# Designing a nanobody against a colicin D immunity protein domain

The target was a colicin D immunity protein domain-containing protein, or possibly one domain of it, with this sequence: MSIDLINLAKSAAKKEITADDFETKFFEGWRLEGESGVLAKDSKNIADCLYVIFDLAERYTSHPDRESYELDERALRAELEKALKNHGFL

The starting binder was a nanobody (VHH) with this sequence: EVQLVESGGGVVQPGGSLRLSCAASGFTISGYAMYWYRQAAGIERELIASILMLGRIYYVDSVKGRFTISRDNSENTMYLQMNSLRAEDTGLYYCARKNHPGLISGDRYRYWGQGTLVTVSS

Predicted complex (target, then binder):
């Protein structure tokens, strides 16, 4: 269920899981929900939030040679918190 | 089994244009972030353009407005249209695909092609 992906992002923003764990679980969950058709049933607000979160997850890297548009763990958590607040989930 | 083959490089005068191709096999490019890198002699490979899984595009500042990344899913091919070429654009151009943890277990972090040479000289 797509709310599970929102809750995963909340856990990452709150430092309850690592950024690496978030990346792994988010992409796995996104693919599984896409394959099962769950993502297609999301409200517009949930879908809009998840597209922002997807962009953030794709830009995260644990590598120190990250590109200028990529995020480290601190930046990822800050952006996740912002996206969640902007869409009414925090 | 995963392969990336670049083509379209060549010699061109400053101000000229080239179109590079990156033909992919062993995977479907529409499901992955795809990247163009270049490497000039004596320096590290640098990222120049990206097209992410949902279609968002990034360029390094030095190529913005001159280069255009795109993909054609029916041909499983990514392109780089390079306009207004400059001498500093000379280098070996690579396409790449990165794995994201959780998408494919046990896959390599990154796949590279062999590169295609672009020479911009008067």
């Amino acid at each position: 269920m797509s709310i599970d992906l929102i809750n995963l992002a909340k856990s990452a923003a709150k430092k309850e899981i690592t950024a690496d764990d978030f990346e792994t679980k988010f992409f796995e969950g996104w693919r599984l929900e896409g394959e099962s058709g769950v993502l297609a049933k999301d409200s517009k607000n949930i879908a809009d939030c998840l597209y922002v979160i997807f962009d953030l997850a794709e830009r995260y890297t644990s590598h120190p040679d990250r590109e200028s548009y990529e995020l480290d763990e601190r930046a990822l958590r800050a952006e996740l918190e912002k996206a969640l607040k902007n869409h009414g989930f925090l | 089994e995963v392969q990336l083959v670049e083509s379209g490089g060549g010699v061109v005068q400053p101000g000229g244009s080239l179109r590079l191709s990156c033909a992919a096999s062993g995977f479907t490019i529409s499901g992955y972030a795809m990247y163009w890198y270049r490497q000039a002699a004596g320096i590290e490979r640098e990222l120049i353009a990206s097209i992410l899984m949902l279609g968002r595009i990034y360029y390094v500042d030095s190529v913005k407005g001159r280069f255009t990344i795109s993909r054609d899913n029916s041909e499983n091919t990514m392109y780089l249209q390079m306009n207004s070429l400059r001498a500093e654009d000379t280098g070996l151009y690579y396409c790449a695909r990165k794995n994201h943890p959780g998408l494919i277990s046990g896959d390599r972090y990154r796949y590279w092609g062999q590169g295609t040479l672009v020479t911009v000289s008067s």

The target site combined a helical face with a polar loop. The helices offered aromatic residues (Phe27, Trp30, Tyr51, Phe54) beside charged ones (Asp55, Glu58, Arg59), while the loop from Thr61 to Glu70 presented Tyr69 among acidic side chains.

In the starting binder, CDR2 lay against the helices, with Leu54 on target Tyr51 and Phe54, and Arg56 in a salt bridge with target Asp55. In CDR3, Lys98 paired with target Glu70, and His100, Pro101 and Leu103 covered the area around target Glu23 and Phe27. Residues are numbered sequentially along each chain, not by an antibody scheme.

Every structure and outcome here was a computational prediction, not a laboratory measurement. Each variant was built on and compared with the best design so far, called the reference, and all substitutions were in the binder.

1. Leu52Tyr, in CDR2, made for a worse predicted binder. Leu52 had packed against target Glu58, but the variant could not be placed reliably, so the tyrosine's contacts were unknown. A larger ring may have been hard to accommodate with these neighbours and in this binding arrangement. The starting design remained the reference.

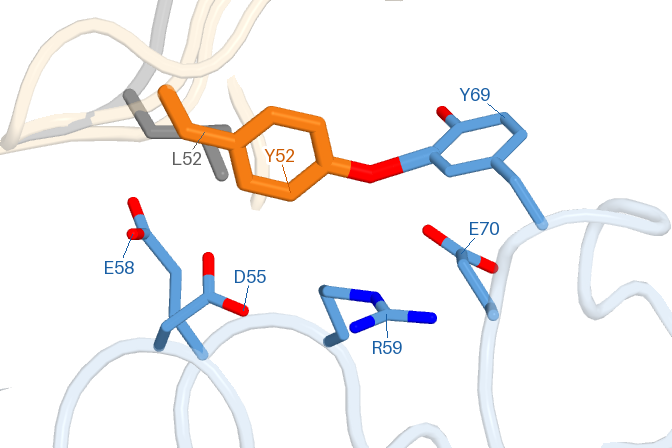
Leu52Tyr is shown with target Asp55, Glu58 and Arg59, with the old side chain in gray, the new one in orange and target residues in blue. These views use one predicted model apiece and draw its polar contacts as dashes; the description keeps to bonds found in a majority of the models.

2. With Ala33Tyr, Leu52Tyr, Met53His and Tyr58Met installed, the binder was predicted to be far inferior, and the set was dropped. Ala33 had grazed target Glu58 and Leu52 had rested on it, while Met53 had packed against target Phe54 and Glu58 and hydrogen-bonded to the latter through its backbone. Tyr58 had lain against target Tyr69. No dependable pose emerged. Several new rings may have crowded target Glu58, but no single substitution could be blamed.

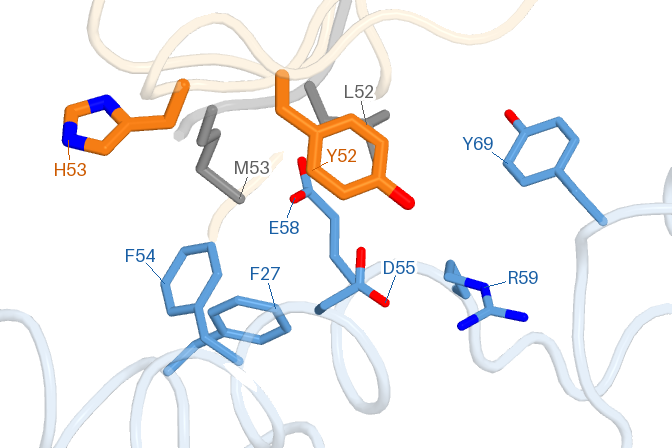
Met53His and Leu52Tyr are shown near target Phe54, Asp55 and Glu58, with the variant laid onto the reference pose.

3. Leu52Ile, Tyr58Phe, Pro101Val and Gly102Tyr rendered the binder less potent in the prediction and were not kept. Besides altering the residues on target Glu58 and Tyr69, they changed CDR3, where Pro101 had packed against target Glu23 and Thr24, and Gly102 had brushed target Thr24, Phe27 and Glu28. Proline restricts a backbone and glycine permits unusual turns, so replacing both may have reshaped the loop, although the variant's placement was too uncertain to tell.

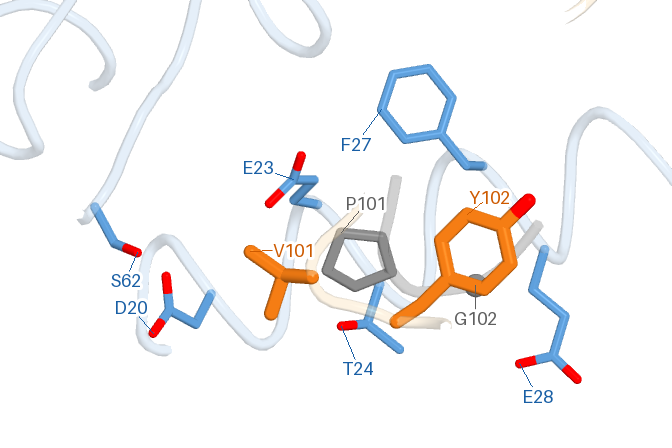
Pro101Val and Gly102Tyr are shown with target Glu23, Thr24, Phe27 and Glu28.

4. When Leu52Pro, Tyr58Thr, Pro101Leu and Gly102Val were engineered in, the target was predicted to find the binder a far looser partner. The same positions were involved, and again the new contacts could not be resolved. Proline might have distorted CDR2 near target Glu58, and threonine had no ring to offer target Tyr69. The reference stayed as it was.

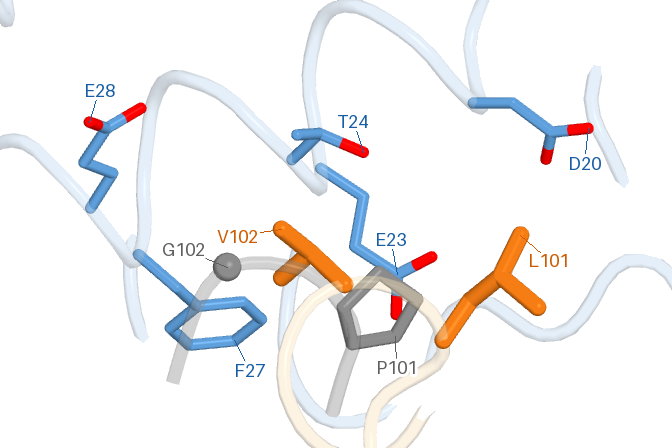
Gly102Val and Pro101Leu are shown with target Glu23, Thr24 and Phe27.

5. Ser50Leu, Met53Leu, Tyr58Asn and Pro101Ala made for a worse modelled binder and were discarded. Ser50 had hydrogen-bonded to target Tyr69 while Tyr58 packed against it, and Met53 and Pro101 had touched the helical face. Removing both the serine hydroxyl and the aromatic ring plausibly loosened the hold on target Tyr69, though no trustworthy pose was available to confirm this.

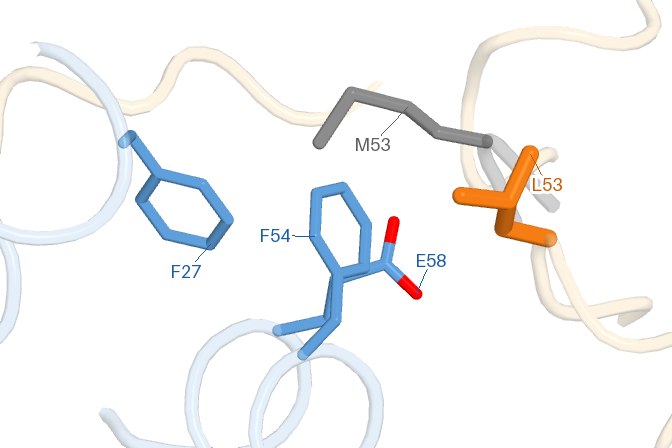
Met53Leu is shown with target Phe27, Phe54 and Glu58.

6. With Met53Arg, Leu54Phe, Arg56Ser and Ile104Pro installed, the binder was predicted to be superior and became the reference. Binder Phe54 kept leucine's contacts with target Tyr51 and Phe54, extended to target Trp30 and Asp55, and hydrogen-bonded to Asp55 through its backbone. Ser56 replaced the salt bridge to target Asp55 with side-chain and backbone hydrogen bonds. Arg53 still touched target Phe54 but no longer Glu58, and Pro104 grazed target Glu23 where isoleucine had made no steady contact. The pose also shifted: binder Tyr35 and Tyr37 gained hydrogen bonds to target Tyr69 and Glu67, respectively, while Ser50 lost its bond to target Tyr69 and Lys98 its salt bridge to target Glu70. Fuller aromatic packing and a closer fit around target Asp55 probably helped, but the gain belonged to the set.

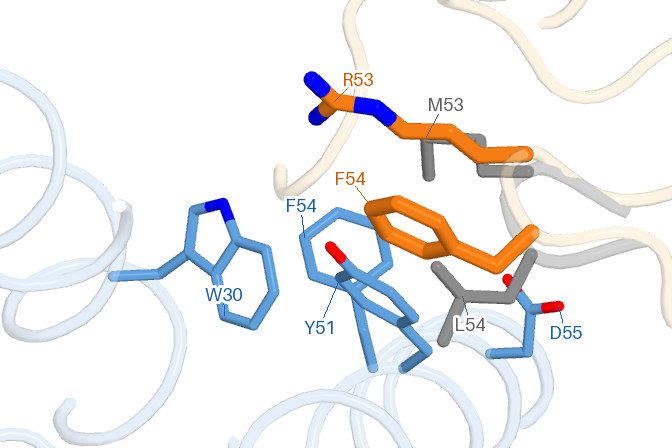
Leu54Phe and Met53Arg are shown with target Trp30, Tyr51, Phe54 and Asp55, with the old binder laid onto the new pose.

7. Arg53Met and Phe54Leu rendered the binder less potent in the model and were not carried forward. Met53 recovered its contacts with target Glu58, but Leu54 no longer reached target Trp30 or Asp55. The backbones of binder residues 54, 55 and 56 all lost their hydrogen bonds to target Asp55, which a new bond from binder Tyr58 apparently did not offset. This suggested that the Arg53 and Phe54 pair helped seat the whole CDR2 turn.

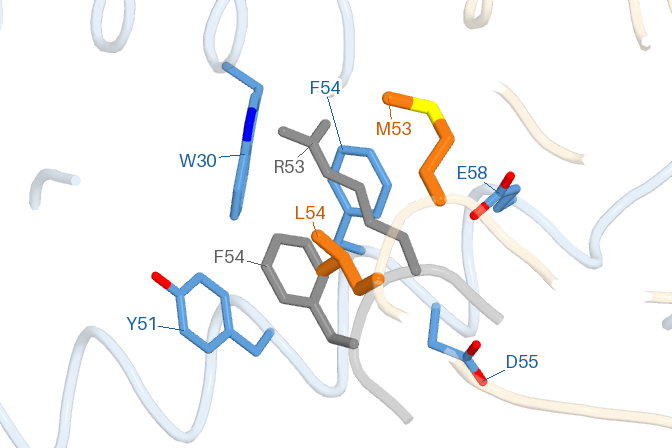
Phe54Leu and Arg53Met are shown with target Trp30, Tyr51, Phe54, Asp55 and Glu58.

8. Once Leu52Tyr and Phe54Tyr were engineered in, the target was expected to find the binder a tighter partner, and this became the reference. Tyr52 packed against target Asp55 and Arg59, as leucine had since the pose shifted, and Tyr54 kept phenylalanine's contacts. Binder Tyr35, Tyr58 and Arg110 lost polar interactions with the target loop, so the contacts alone did not explain the gain. Leu52Tyr had been unfavourable in variant 1, where position 52 had faced target Glu58; its new surroundings may have suited a broad ring better.

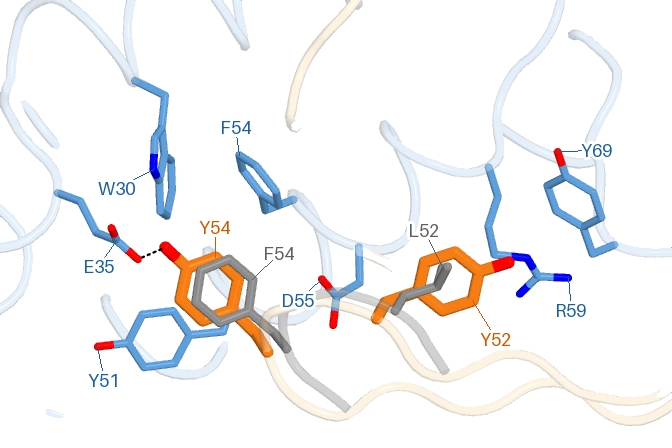
Phe54Tyr and Leu52Tyr are shown with target Trp30, Tyr51, Phe54, Asp55 and Arg59.

9. Tyr54Glu made for a far worse predicted binder and was rejected. Tyr54 had nestled among target Trp30, Tyr51, Phe54 and Asp55, whereas the glutamate variant had no reliable pose. The substitution probably carried a double cost, removing aromatic packing and bringing a negative charge beside target Asp55.

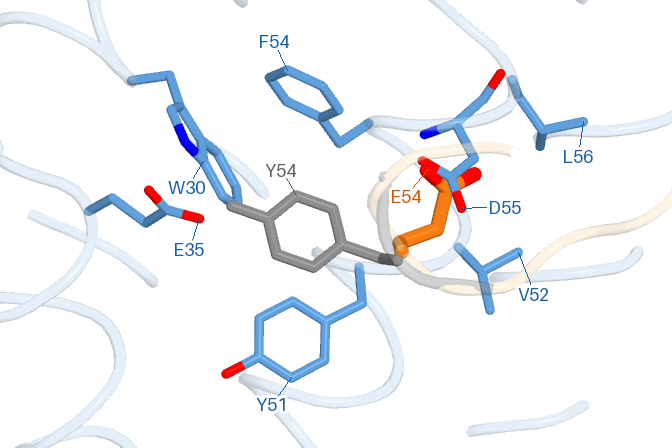
Tyr54Glu is shown near target Trp30, Tyr51, Phe54 and Asp55, with the variant laid onto the reference pose.

10. Carrying Ser50Tyr, Lys98Asn, Gly106Ile and Arg110Lys, the binder was computed to be far inferior, and the reference stood. Lys98 had by now formed a salt bridge with target Glu58, and Arg110 a hydrogen bond with target Tyr69. Ser50 and Gly106 had only skimmed target Tyr69 and His63, respectively. Losing the charge at 98 or adding bulk at 50 and 106 could each have hurt, but the substitutions came together and their contacts were unresolved.

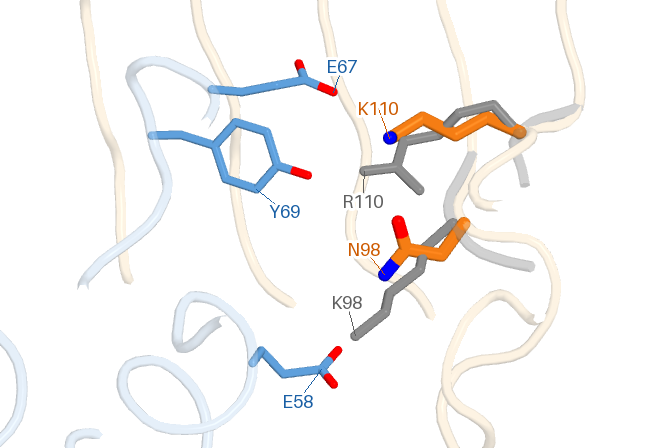
Lys98Asn and Arg110Lys are shown near target Glu58, Glu67 and Tyr69, with the variant laid onto the reference pose.

11. Tyr54Leu and Ser105Pro rendered the binder far less potent in the prediction and were dropped. Tyr54 had occupied the aromatic patch, while Ser105 had touched target Tyr60 and Thr61 and hydrogen-bonded to target Glu23 and Ser62. The variant could not be positioned with confidence. Leucine had covered less of the patch earlier, and proline lacks both serine's hydroxyl and its backbone NH, so either might have contributed.

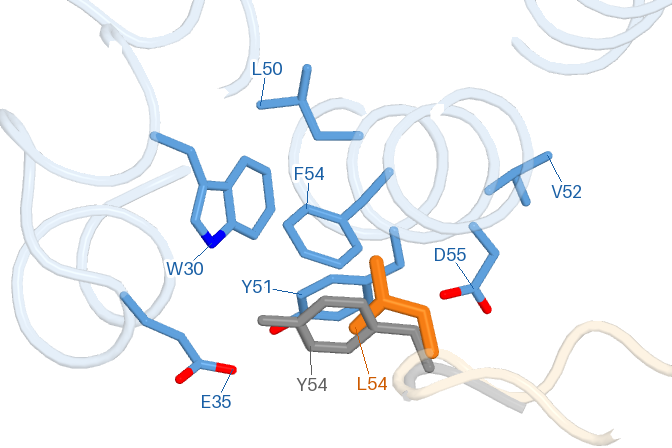
Tyr54Leu is shown near target Trp30, Tyr51 and Phe54, with the variant laid onto the reference pose.

12. With Tyr35Phe, Tyr58Arg, Gly102Arg and Leu103Asp engineered in, the binder was modelled as a far looser partner, and none was kept. Tyr35 and Tyr58 had packed against target Tyr69, with Tyr58 also bonding to the backbone of target Ser68. The Gly102 backbone had hydrogen-bonded to target Glu58, which Leu103 lightly touched. No clear pose emerged, but bulk at 102 and a negative charge at 103 may have disturbed the approach to that glutamate.

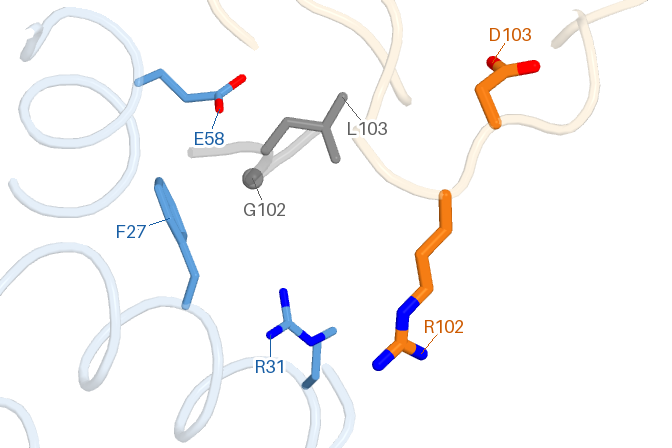
Gly102Arg and Leu103Asp are shown near target Phe27, Arg31 and Glu58, with the variant laid onto the reference pose.

13. Tyr54Val made for a far worse computed binder, so tyrosine stayed. Valine's contacts could not be established, but its short, branched side chain was unlikely to span target Trp30, Tyr51 and Phe54 as the ring had. Hydrophobicity alone therefore seemed insufficient here.

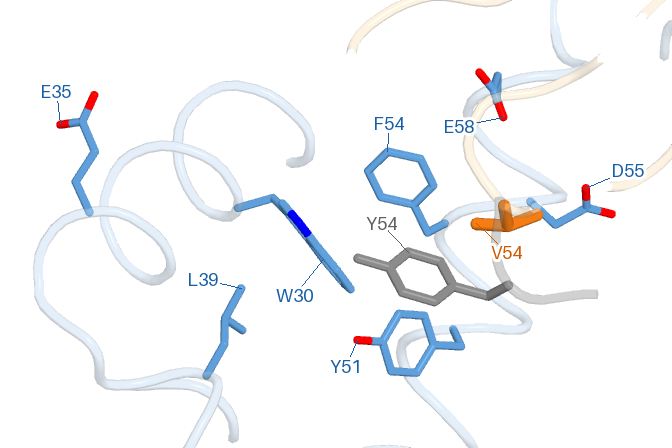
Tyr54Val is shown with target Trp30, Tyr51, Phe54 and Asp55.

14. With Tyr52Leu installed, the binder was predicted to be far inferior, and Tyr52 was retained. Leucine still packed against target Asp55 and Arg59. However, binder Tyr54 lost its packing on target Asp55 and Tyr58 lost its contacts with target Ser68, while Leu47 gained contact with target Glu67. This reversal isolated the value of Tyr52, whose ring may have helped hold its neighbours against the target.

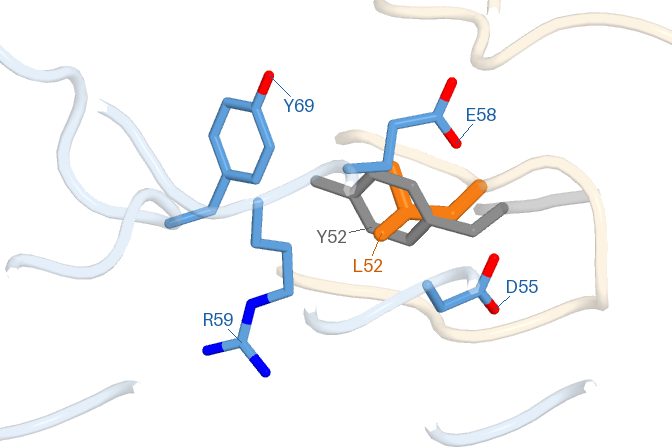
Tyr52Leu is shown with target Asp55, Glu58, Arg59 and Tyr69.

15. Tyr54Phe and Tyr58Phe left the binder's predicted potency about the same, so the reference was unchanged. Both rings kept their packing partners, although binder Phe58 could not make tyrosine's hydrogen bond to the backbone of target Ser68. Unless opposing effects cancelled, the rings mattered more than their hydroxyls.

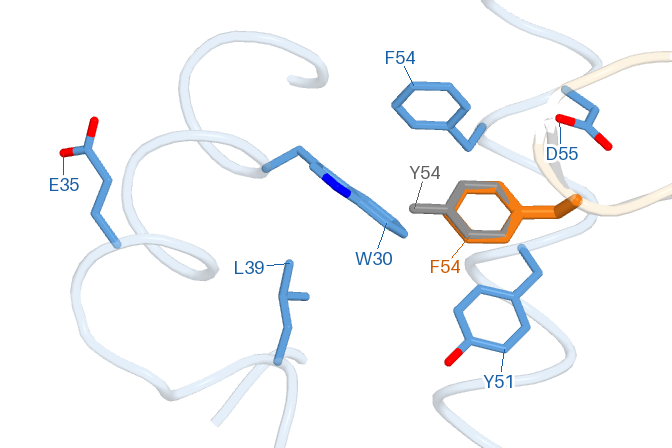
Tyr54Phe is shown with target Trp30, Tyr51, Phe54 and Asp55.

16. When Arg110Lys alone was engineered in, the target was predicted to find the binder a tighter partner, and the substitution was kept. Lys110 preserved the hydrogen bond to target Tyr69 and added a salt bridge with target Glu67, although binder Ser105 lost contacts with target Tyr60, Thr61 and the Ser62 backbone. Lysine's compact charged group may have fitted the loop better. The same substitution had appeared in variant 10, showing how a poor combination could hide a useful change.

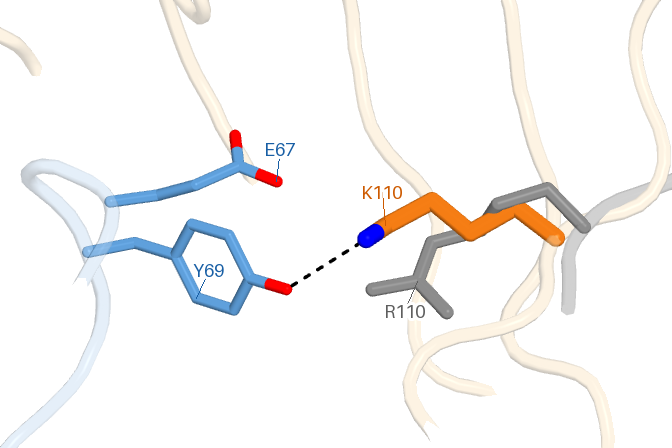
Arg110Lys is shown with target Glu67 and Tyr69.

Variant 16 was the best design overall, with a confidently modelled interface and far better predicted binding than the start. It carried Leu52Tyr, Met53Arg, Leu54Tyr, Arg56Ser, Ile104Pro and Arg110Lys.

Its sequence was: EVQLVESGGGVVQPGGSLRLSCAASGFTISGYAMYWYRQAAGIERELIASIYRYGSIYYVDSVKGRFTISRDNSENTMYLQMNSLRAEDTGLYYCARKNHPGLPSGDRYKYWGQGTLVTVSS

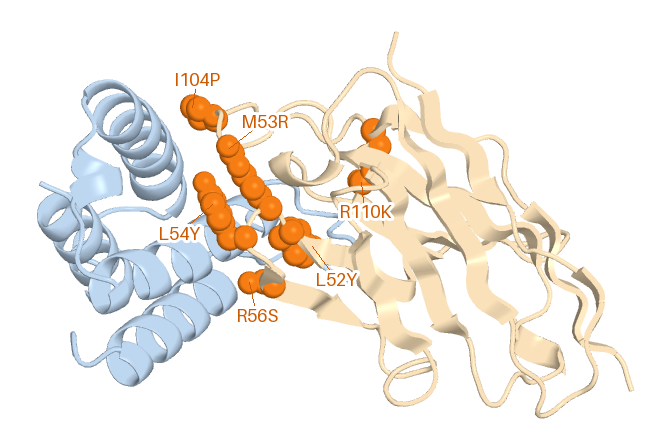
The whole final complex is shown with the target in pale blue, the binder in pale orange and the side chains that differ from the start as orange spheres.

The predictions favoured an aromatic ring, tyrosine or phenylalanine, at binder position 54, set against target Trp30, Tyr51 and Phe54. Around it, they favoured a CDR2 turn containing Arg53, Gly55 and Ser56 that hydrogen-bonded to target Asp55 and, once that arrangement was present, a tyrosine at 52 over target Asp55 and Arg59. Along the target loop, the preferred design placed aromatic residues at binder positions 35, 37 and 58. It also met the target's acids with positive charges: binder Lys98 with target Glu58, Lys110 with target Glu67, and Arg108, which was never varied, with target Asp65 and Glu70.

The predictions disfavoured acidic or smaller aliphatic side chains at binder position 54, and a return to leucine at 52 in the later pose. Sets that replaced binder Gly102, removed the ring at 58 or neutralized Lys98 also fared poorly, though those warnings were less certain because the substitutions were never tried alone.